Side-chain replacements in a nanobody against a Se/S carrier protein-like domain

The target is a Se/S carrier protein-like domain-containing protein from Bacillota.

Target sequence: MNKEYLSTDIPVSSLTYALKGQKLLEQKGFRAWAGRDHDRIQGCGYKLTVKGDAQRAKQLLQSGGIKLARSTQPKAGEGR

Starting nanobody, numbered sequentially along the chain: QVQLVESGGGLVQPGGSLRLSCAASRSISSDDTVGWYRQAPGKERESVASHIEGISPYYADSVKGRFTISRDNAKNTVYLQMNSLKPEDTAVYYCTTFDHRTRRDSWGQGTQVTVSS

The predicted pose of the binder on its target:
């Protein structure tokens, strides 16, 4: 019987951003785990797994300057 | 299902040190995140430290420079070295692991740390 399976993987652009992002999210009260992105073979190789409000977590990461995985791709139309 | 058992807690005076150990019932993958959380009476549980192989450990600001997380995968054991202990560190400390593949965390039963004169 498990109550808490809601978790989201947020790809990040580098190991440095995974560590910075984990610290930022933990300081804001999230449960977050930096990890290797073995489920993705796209260019980043790293992720943050977050339990809880993933949209809020993404907003905090972006406001804190954390480059998500999309930022390692050519800027193919994402919010230029 | 990994079972985690903490040990090494106890009563210590301010300024003292303790080393917590966490024995896992089976191998901890190098990809798993290991960590320590604590919960003081009447407070929410908070992350203290976490670590994954090849990634610098995370520490809560309140414990940086005083606590060190480490792991010995050959012994299936996670450690928390706690130095310069303060009364504010009084809590039940829980060892945790997080399996990134299944997205499941495992928790021990906790070990009490009391920092008091």
């Amino acid at each position: 019987m498990n109550k808490e399976y809601l978790s989201t993987d947020i790809p990040v652009s580098s190991l440095t951003y995974a560590l910075k992002g984990q610290k930022l999210l933990e300081q804001k009260g999230f449960r977050a785990w930096a990890g290797r992105d073995h489920d993705r073979i796209q260019g980043c190789g790293y992720k943050l797994t977050v339990k809880g409000d993933a949209q809020r977590a993404k907003q905090l990461l972006q406001s804190g300057g954390i480059k998500l995985a999309r930022s390692t791709q050519p800027k193919a139309g994402e919010g230029r | 299902q990994v079972q985690l058992v903490e040990s090494g807690g106890g009563l210590v005076q301010p300024g003292g040190s303790l080393r917590l150990s966490c024995a896992a019932s089976r191998s901890i993958s190098s990809d798993d995140t290991v960590g320590w959380y604590r919960q003081a009476p009447g407070k929410e549980r908070e992350s203290v430290a976490s670590h994954i192989e090849g990634i610098s450990p995370y520490y809560a600001d309140s414990v940086k420079g005083r606590f060190t997380i480490s792991r010995d995968n050959a012994k299936n054991t996670v450690y928390l070295q706690m130095n310069s202990l303060k009364p504010e560190d009084t809590a039940v400390y829980y060892c945790t692991t997080f399996d990134h593949r299944t997205r499941r965390d495992s928790w021990g039963q906790g070990t009490q740390v009391t920092v008091s004169s």

Every structure described here, and every rise, fall or tie in rank, is a computational estimate rather than a measurement.

1. The first step is H100→F in CDR3, where the histidine rests against target W33 and G35 and hydrogen-bonds to the backbone of A34. The variant ranks higher than the starting design and becomes the current lead. F100 gives up the hydrogen bond but lies across target W33, A34, G35, K47 and T49. Broader nonpolar contact with these strands probably outweighs the loss.

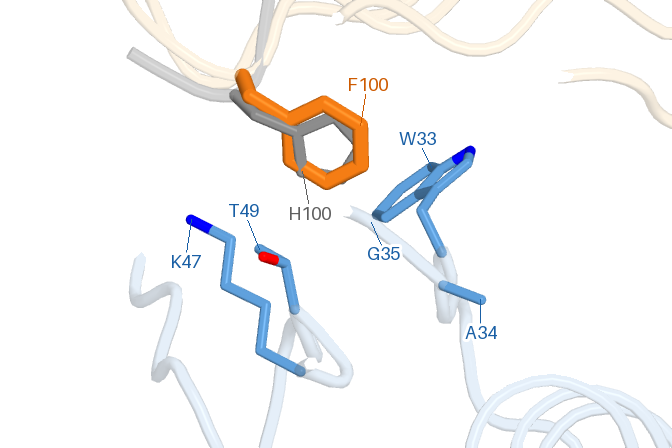
H100→F, with the old side chain in gray, the new one in orange, and target W33, A34, G35, K47 and T49 in blue. In every panel, a dashed line is a polar contact in that particular model; some don't hold up in repeat predictions, and the text doesn't count them.

2. This step combines D31→T, S50→A, I55→L and F98→Y. In the current lead, D31 hydrogen-bonds to target H38, S50 grazes target Q22, I55 meets target L15 and R36, and F98 lies against target W33 and T49. The combination ranks far lower. No reliable pose emerges, so the loss cannot be traced to any one replacement.

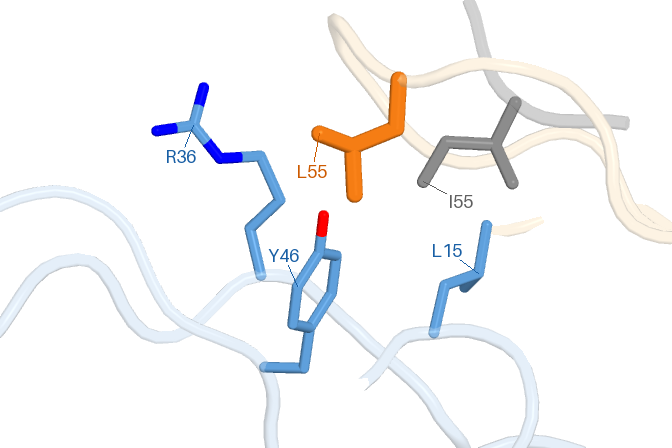
I55→L beside target L15, R36 and Y46.

3. F100→M puts a flexible chain in place of the ring that covers target W33, A34, G35, K47 and T49. The design ranks lower. Its placement on the target is uncertain, although methionine plausibly lacks the flat surface that suits this patch.

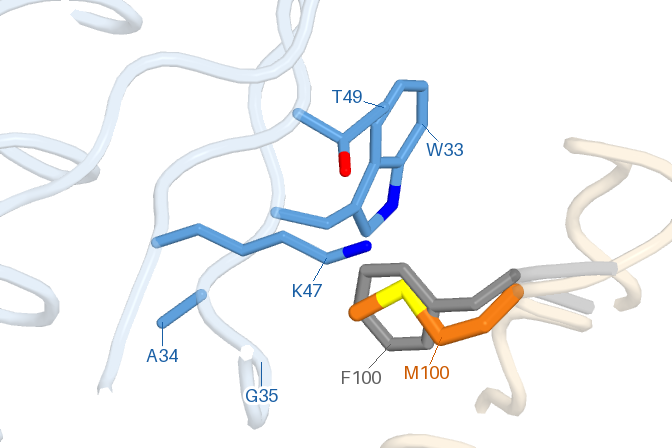
F100→M with target W33, A34, G35, K47 and T49.

4. E53→S, P57→A and D99→N accompany the reversion F100→H. The backbone of E53 hydrogen-bonds to target R36, binder P57 and D99 have no lasting partners, and F100 covers the patch around target W33. The rank is essentially unchanged, and the current lead stays. S53 loses its contact, while H100 regains the bond to target A34 and touches W33, G35 and K47. Binder Y37 also meets target E26, and binder I52 meets target G35. These gains may offset the loss of phenylalanine, but the effects cannot be separated.

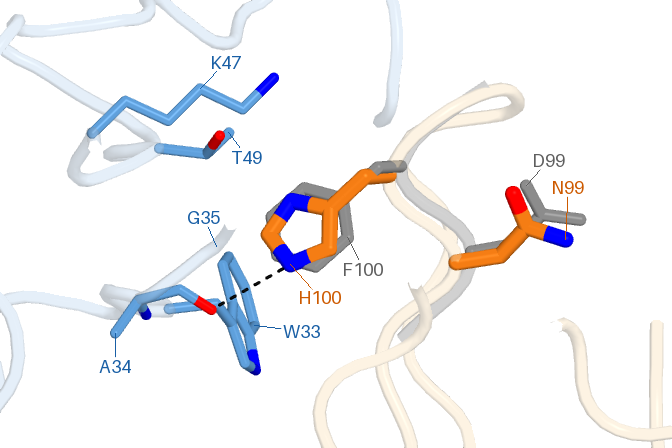
F100→H and D99→N near target W33, A34, G35, K47 and T49.

5. I55→G removes a CDR2 side chain that leans on target L15 and R36. The variant ranks about level with the current lead and is not retained. Glycine only brushes target L15, while binder I52 reaches target G35 and binder Y58 reaches target L19. The isoleucine seems dispensable, perhaps because its neighbors compensate.

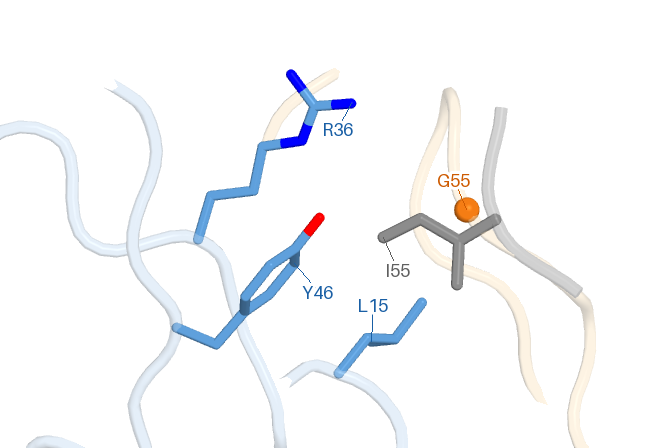
I55→G beside target L15, R36 and Y46.

6. S29→G, E53→N, S56→I and R103→K enter together. Beforehand, S29 has no steady partner, E53 bonds through its backbone to target R36, and S56 grazes target L19. Binder R103 hydrogen-bonds to target S7 and K51 and forms a salt bridge with D9, close to the like-charged K47. The result ranks far higher, and all four replacements pass into the current lead. N53 now lies against target R36 and hydrogen-bonds to its backbone, and I56 contacts target L15 and R36. K103 keeps the salt bridge, and G29 remains unengaged. Elsewhere, binder Y37 gains target E26, and binder Y58 trades target K23 for L19. A better-seated CDR2 is the likely explanation, though this step alone isolates no replacement.

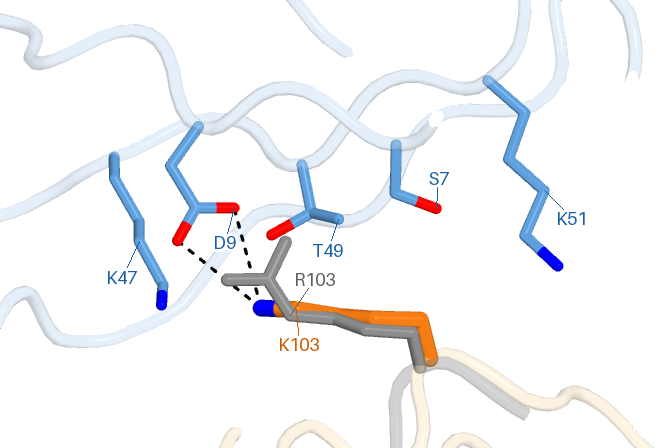
R103→K with target S7, D9, K47, T49 and K51.

7. I56→L moves the branch point of the side chain that contacts target L15 and R36. The design ranks far lower. Leucine barely reaches target L15, and binder N53 loses its hydrogen bond to the target R36 backbone. Hydrophobicity alone appears insufficient: the shape of isoleucine may both fit the site and hold the loop in position.

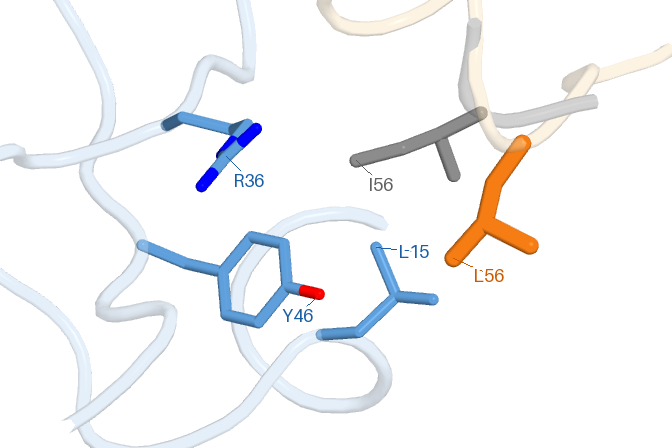
I56→L beside target L15, R36 and Y46.

8. The next step makes G29→S, N53→S, P57→A and F100→H. Binder G29 and P57 have no stable contacts, whereas N53 bonds to the target R36 backbone and F100 covers target W33, A34, G35 and K47. This variant ranks much lower. S53 still touches target R36 but lacks the hydrogen bond, and H100 only skims its patch. Weakening both sites at once probably accounts for the drop.

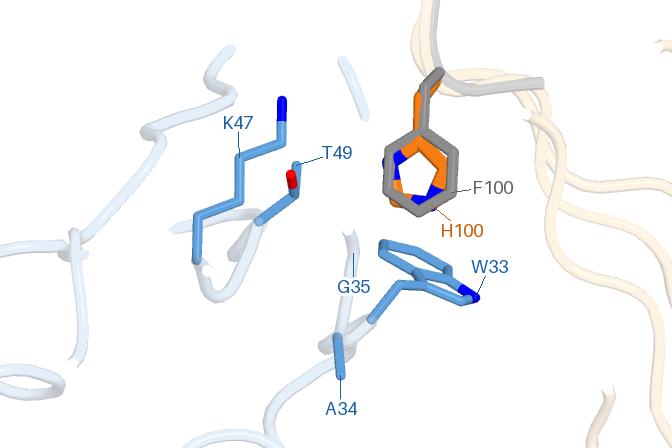
F100→H with target W33, A34, G35, K47 and T49.

9. N53→I, I56→F, F100→Q and D105→E alter two loops. N53 and I56 engage target R36, with I56 also on target L15. F100 covers the strand patch, and D105 pairs with target R31 while touching W33. Together the replacements rank far lower. I53 spreads over target A34, G35, R36 and Y46, Q100 bonds to the target A34 backbone, and E105 keeps the aspartate's partners, but F56 finds no steady contact. The added contacts apparently cannot substitute for those lost.

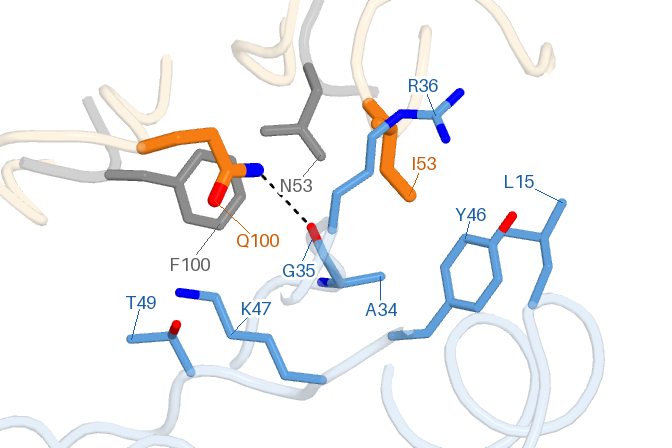
N53→I and F100→Q among target L15, A34, G35, R36, Y46, K47 and T49.

10. N53→D, I56→E, F100→G and D105→L replace the same residues, which hold target L15 and R36, the W33 patch and R31. The design ranks far lower, and its pose shifts. Neither new acid finds a stable partner, G100 offers only a backbone hydrogen bond to target K47, and L105 touches target W33 without a salt bridge. Losing so much packing and polar pairing together probably unseats the nanobody.

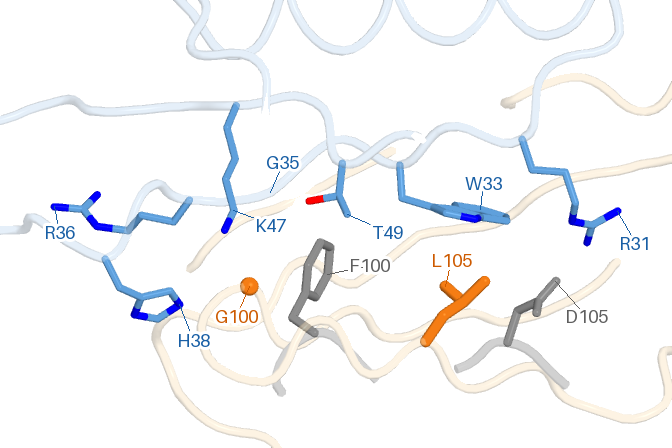
F100→G and D105→L with target R31, W33, G35, R36, H38, K47 and T49.

11. Y58→A truncates the CDR2 tyrosine that rests on L19 in a target helix. The variant falls far lower in rank. Alanine still contacts target L19, so the contacts alone do not explain the size of the drop. The large ring may bury helix surface that a methyl group leaves exposed.

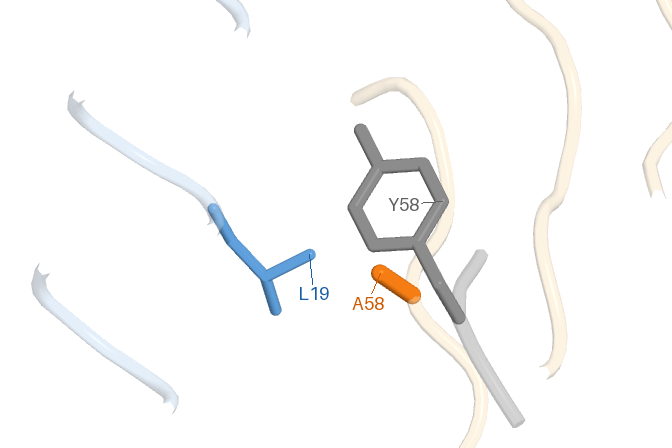
Y58→A next to target L19.

12. This step joins N53→G, I55→M, F100→Y and R104→D. N53 bonds to target R36, which binder I55 only grazes, while F100 covers the W33 patch of the target and R104 lightly touches target K51. The set ranks much lower. M55 settles against target R36, but G53 loses the hydrogen bond, and Y100 contacts target H38 instead of the strands. The added hydroxyl may fit the patch poorly, although the other replacements confound that reading.

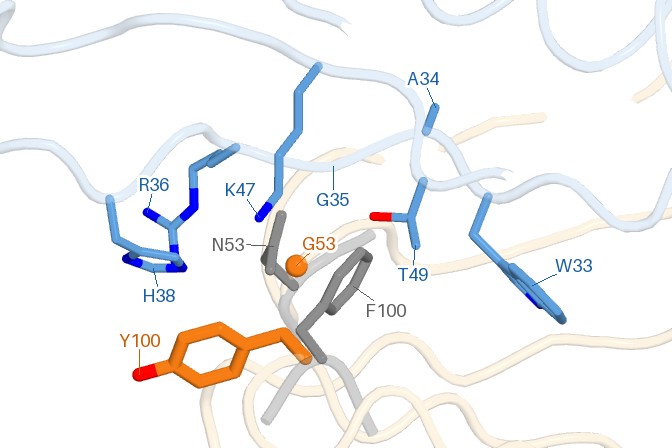
F100→Y and N53→G with target W33, A34, G35, R36, H38, K47 and T49.

13. N53→E restores the starting residue where asparagine lies against target R36 and bonds to its backbone. On its own, this reversion ranks far lower. Glutamate makes no lasting contact, despite a charge that could complement arginine. The site seems to favor a short, neutral amide able to donate a hydrogen bond, which supports a contribution from N53 in step 6.

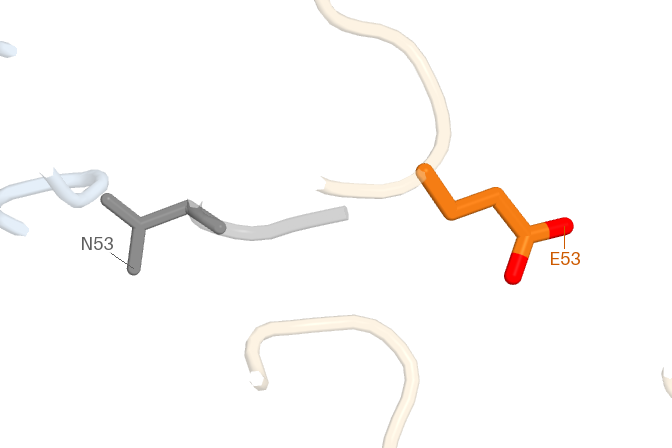
N53→E, with the old binder laid onto the new pose and no target residue near enough to draw.

14. T33→N, N53→G, I56→G and F100→R are made together. Binder T33 brushes target A34, N53 and I56 both contact target R36, and F100 lies on the strands. The outcome is a lower rank. N33 gains a hydrogen bond to the target A34 backbone, but G53 scarcely touches the target, and G56 and R100 lack steady contacts. Binder I55 moves onto target R36 and binder Y58 onto target L15, which may cushion the loss.

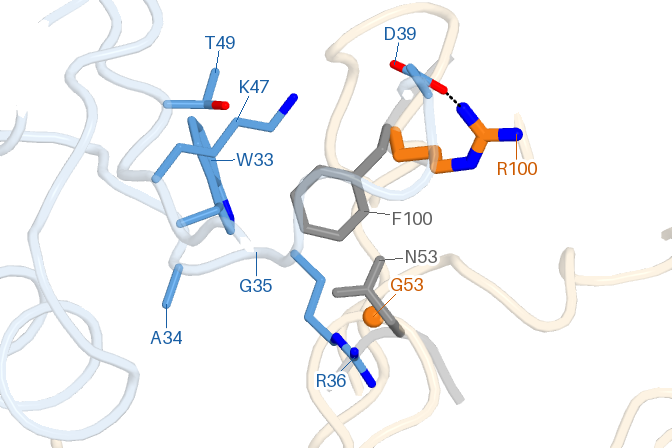
F100→R and N53→G with target W33, A34, G35, R36, D39, K47 and T49.

15. F100→M is now applied to the lead from step 6, whose ring covers target W33, A34, G35 and K47. It ranks far lower. Methionine makes only glancing contact with target G35, K47 and T49, and new hydrogen bonds from binder D31 and T33 do not compensate. As in step 3, a flexible hydrophobic chain seems a poor substitute for a flat ring.

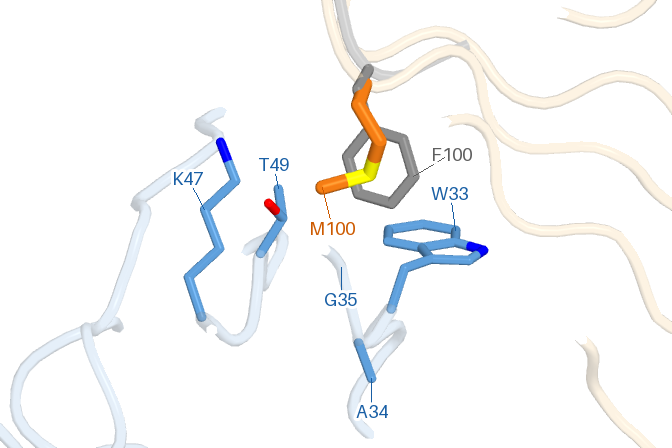
F100→M beside target W33, A34, G35, K47 and T49.

16. Y58→D, F98→V, F100→L and K103→Y replace the tyrosine on target L19, both phenylalanines on target W33, and the lysine paired with target D9. The variant ranks much lower and cannot be placed confidently on the target. Removing these rings along with a salt bridge is a plausible cause, but their shares are unknown.

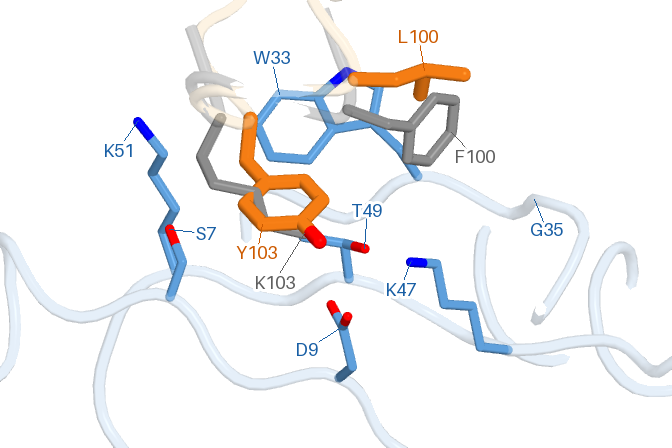
K103→Y and F100→L, laid onto the earlier design's pose, with target S7, D9, W33, G35, K47, T49 and K51.

17. D105→E lengthens the acid that forms a salt bridge with target R31 and rests against W33. A far lower rank follows. Glutamate keeps both contacts, so the local pairing does not explain the result. Farther away, binder Y37 and Y58 lose their packing against target E26 and L19, while other contacts appear, including a salt bridge from binder D61 to target K23. The extra methylene may nudge the nanobody into a less favorable fit along the helix.

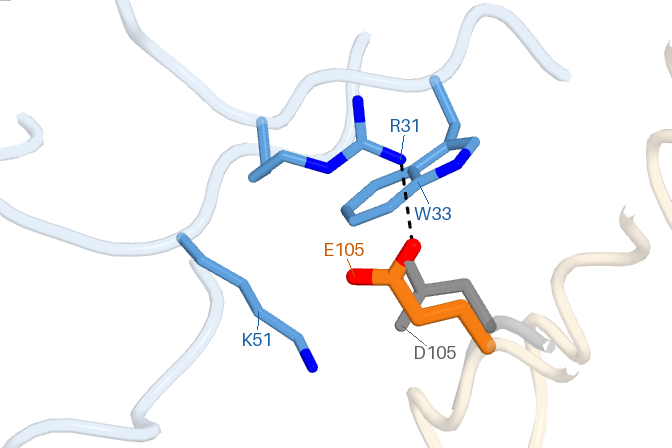
D105→E with target R31, W33 and K51.

18. R104→H changes a CDR3 residue that only grazes target K51. The design ranks about the same, and the current lead is kept. Histidine touches that lysine just as lightly, suggesting that this position is peripheral.

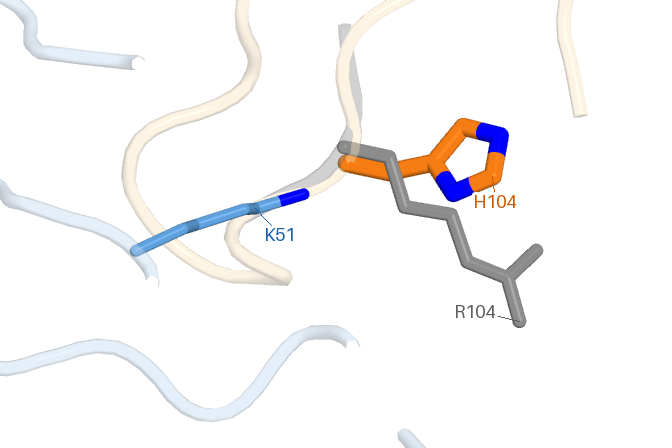
R104→H next to target K51.

The best design overall is the one from step 6, carrying S29→G, E53→N, S56→I, H100→F and R103→K. It ranks far higher than the starting nanobody, and its interface is predicted with confidence.

Final sequence: QVQLVESGGGLVQPGGSLRLSCAASRSIGSDDTVGWYRQAPGKERESVASHINGIIPYYADSVKGRFTISRDNAKNTVYLQMNSLKPEDTAVYYCTTFDFRTKRDSWGQGTQVTVSS

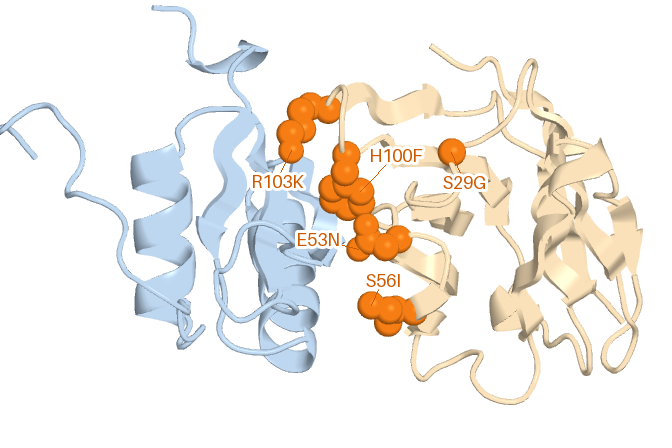
The whole final complex, with the target in pale blue, the binder in pale orange, and side chains that differ from the start as orange spheres.

The predictions favor a binder that covers the target's strands with CDR3 while CDR2 engages target R36 and the neighboring helix. In CDR3, they prefer phenylalanine at position 100, lying across target W33, A34, G35 and K47, and the short acid D105 opposite target R31. In CDR2, they prefer the neutral amide of N53 at the target R36 backbone, the β-branched I56 against target L15 and R36, and the ring of Y58 over target L19. Single replacements support each of these choices.

The modelled interface also includes binder F98 on target W33 and T49, binder K103 paired with target D9, binder I52 on target A34, and framework Y37 hydrogen-bonded to target Q22 and E26, although none is tested alone. Positions 55 and 104 appear more permissive, each on the evidence of one isolated replacement.

For predicted binding, the changes to avoid are a flexible chain in place of the ring at 100, an acid at 53 and truncation at 58. Even leucine at 56 and glutamate at 105 are strongly disfavored, which suggests that this target selects for side-chain shape and length as well as for charge and hydrophobicity.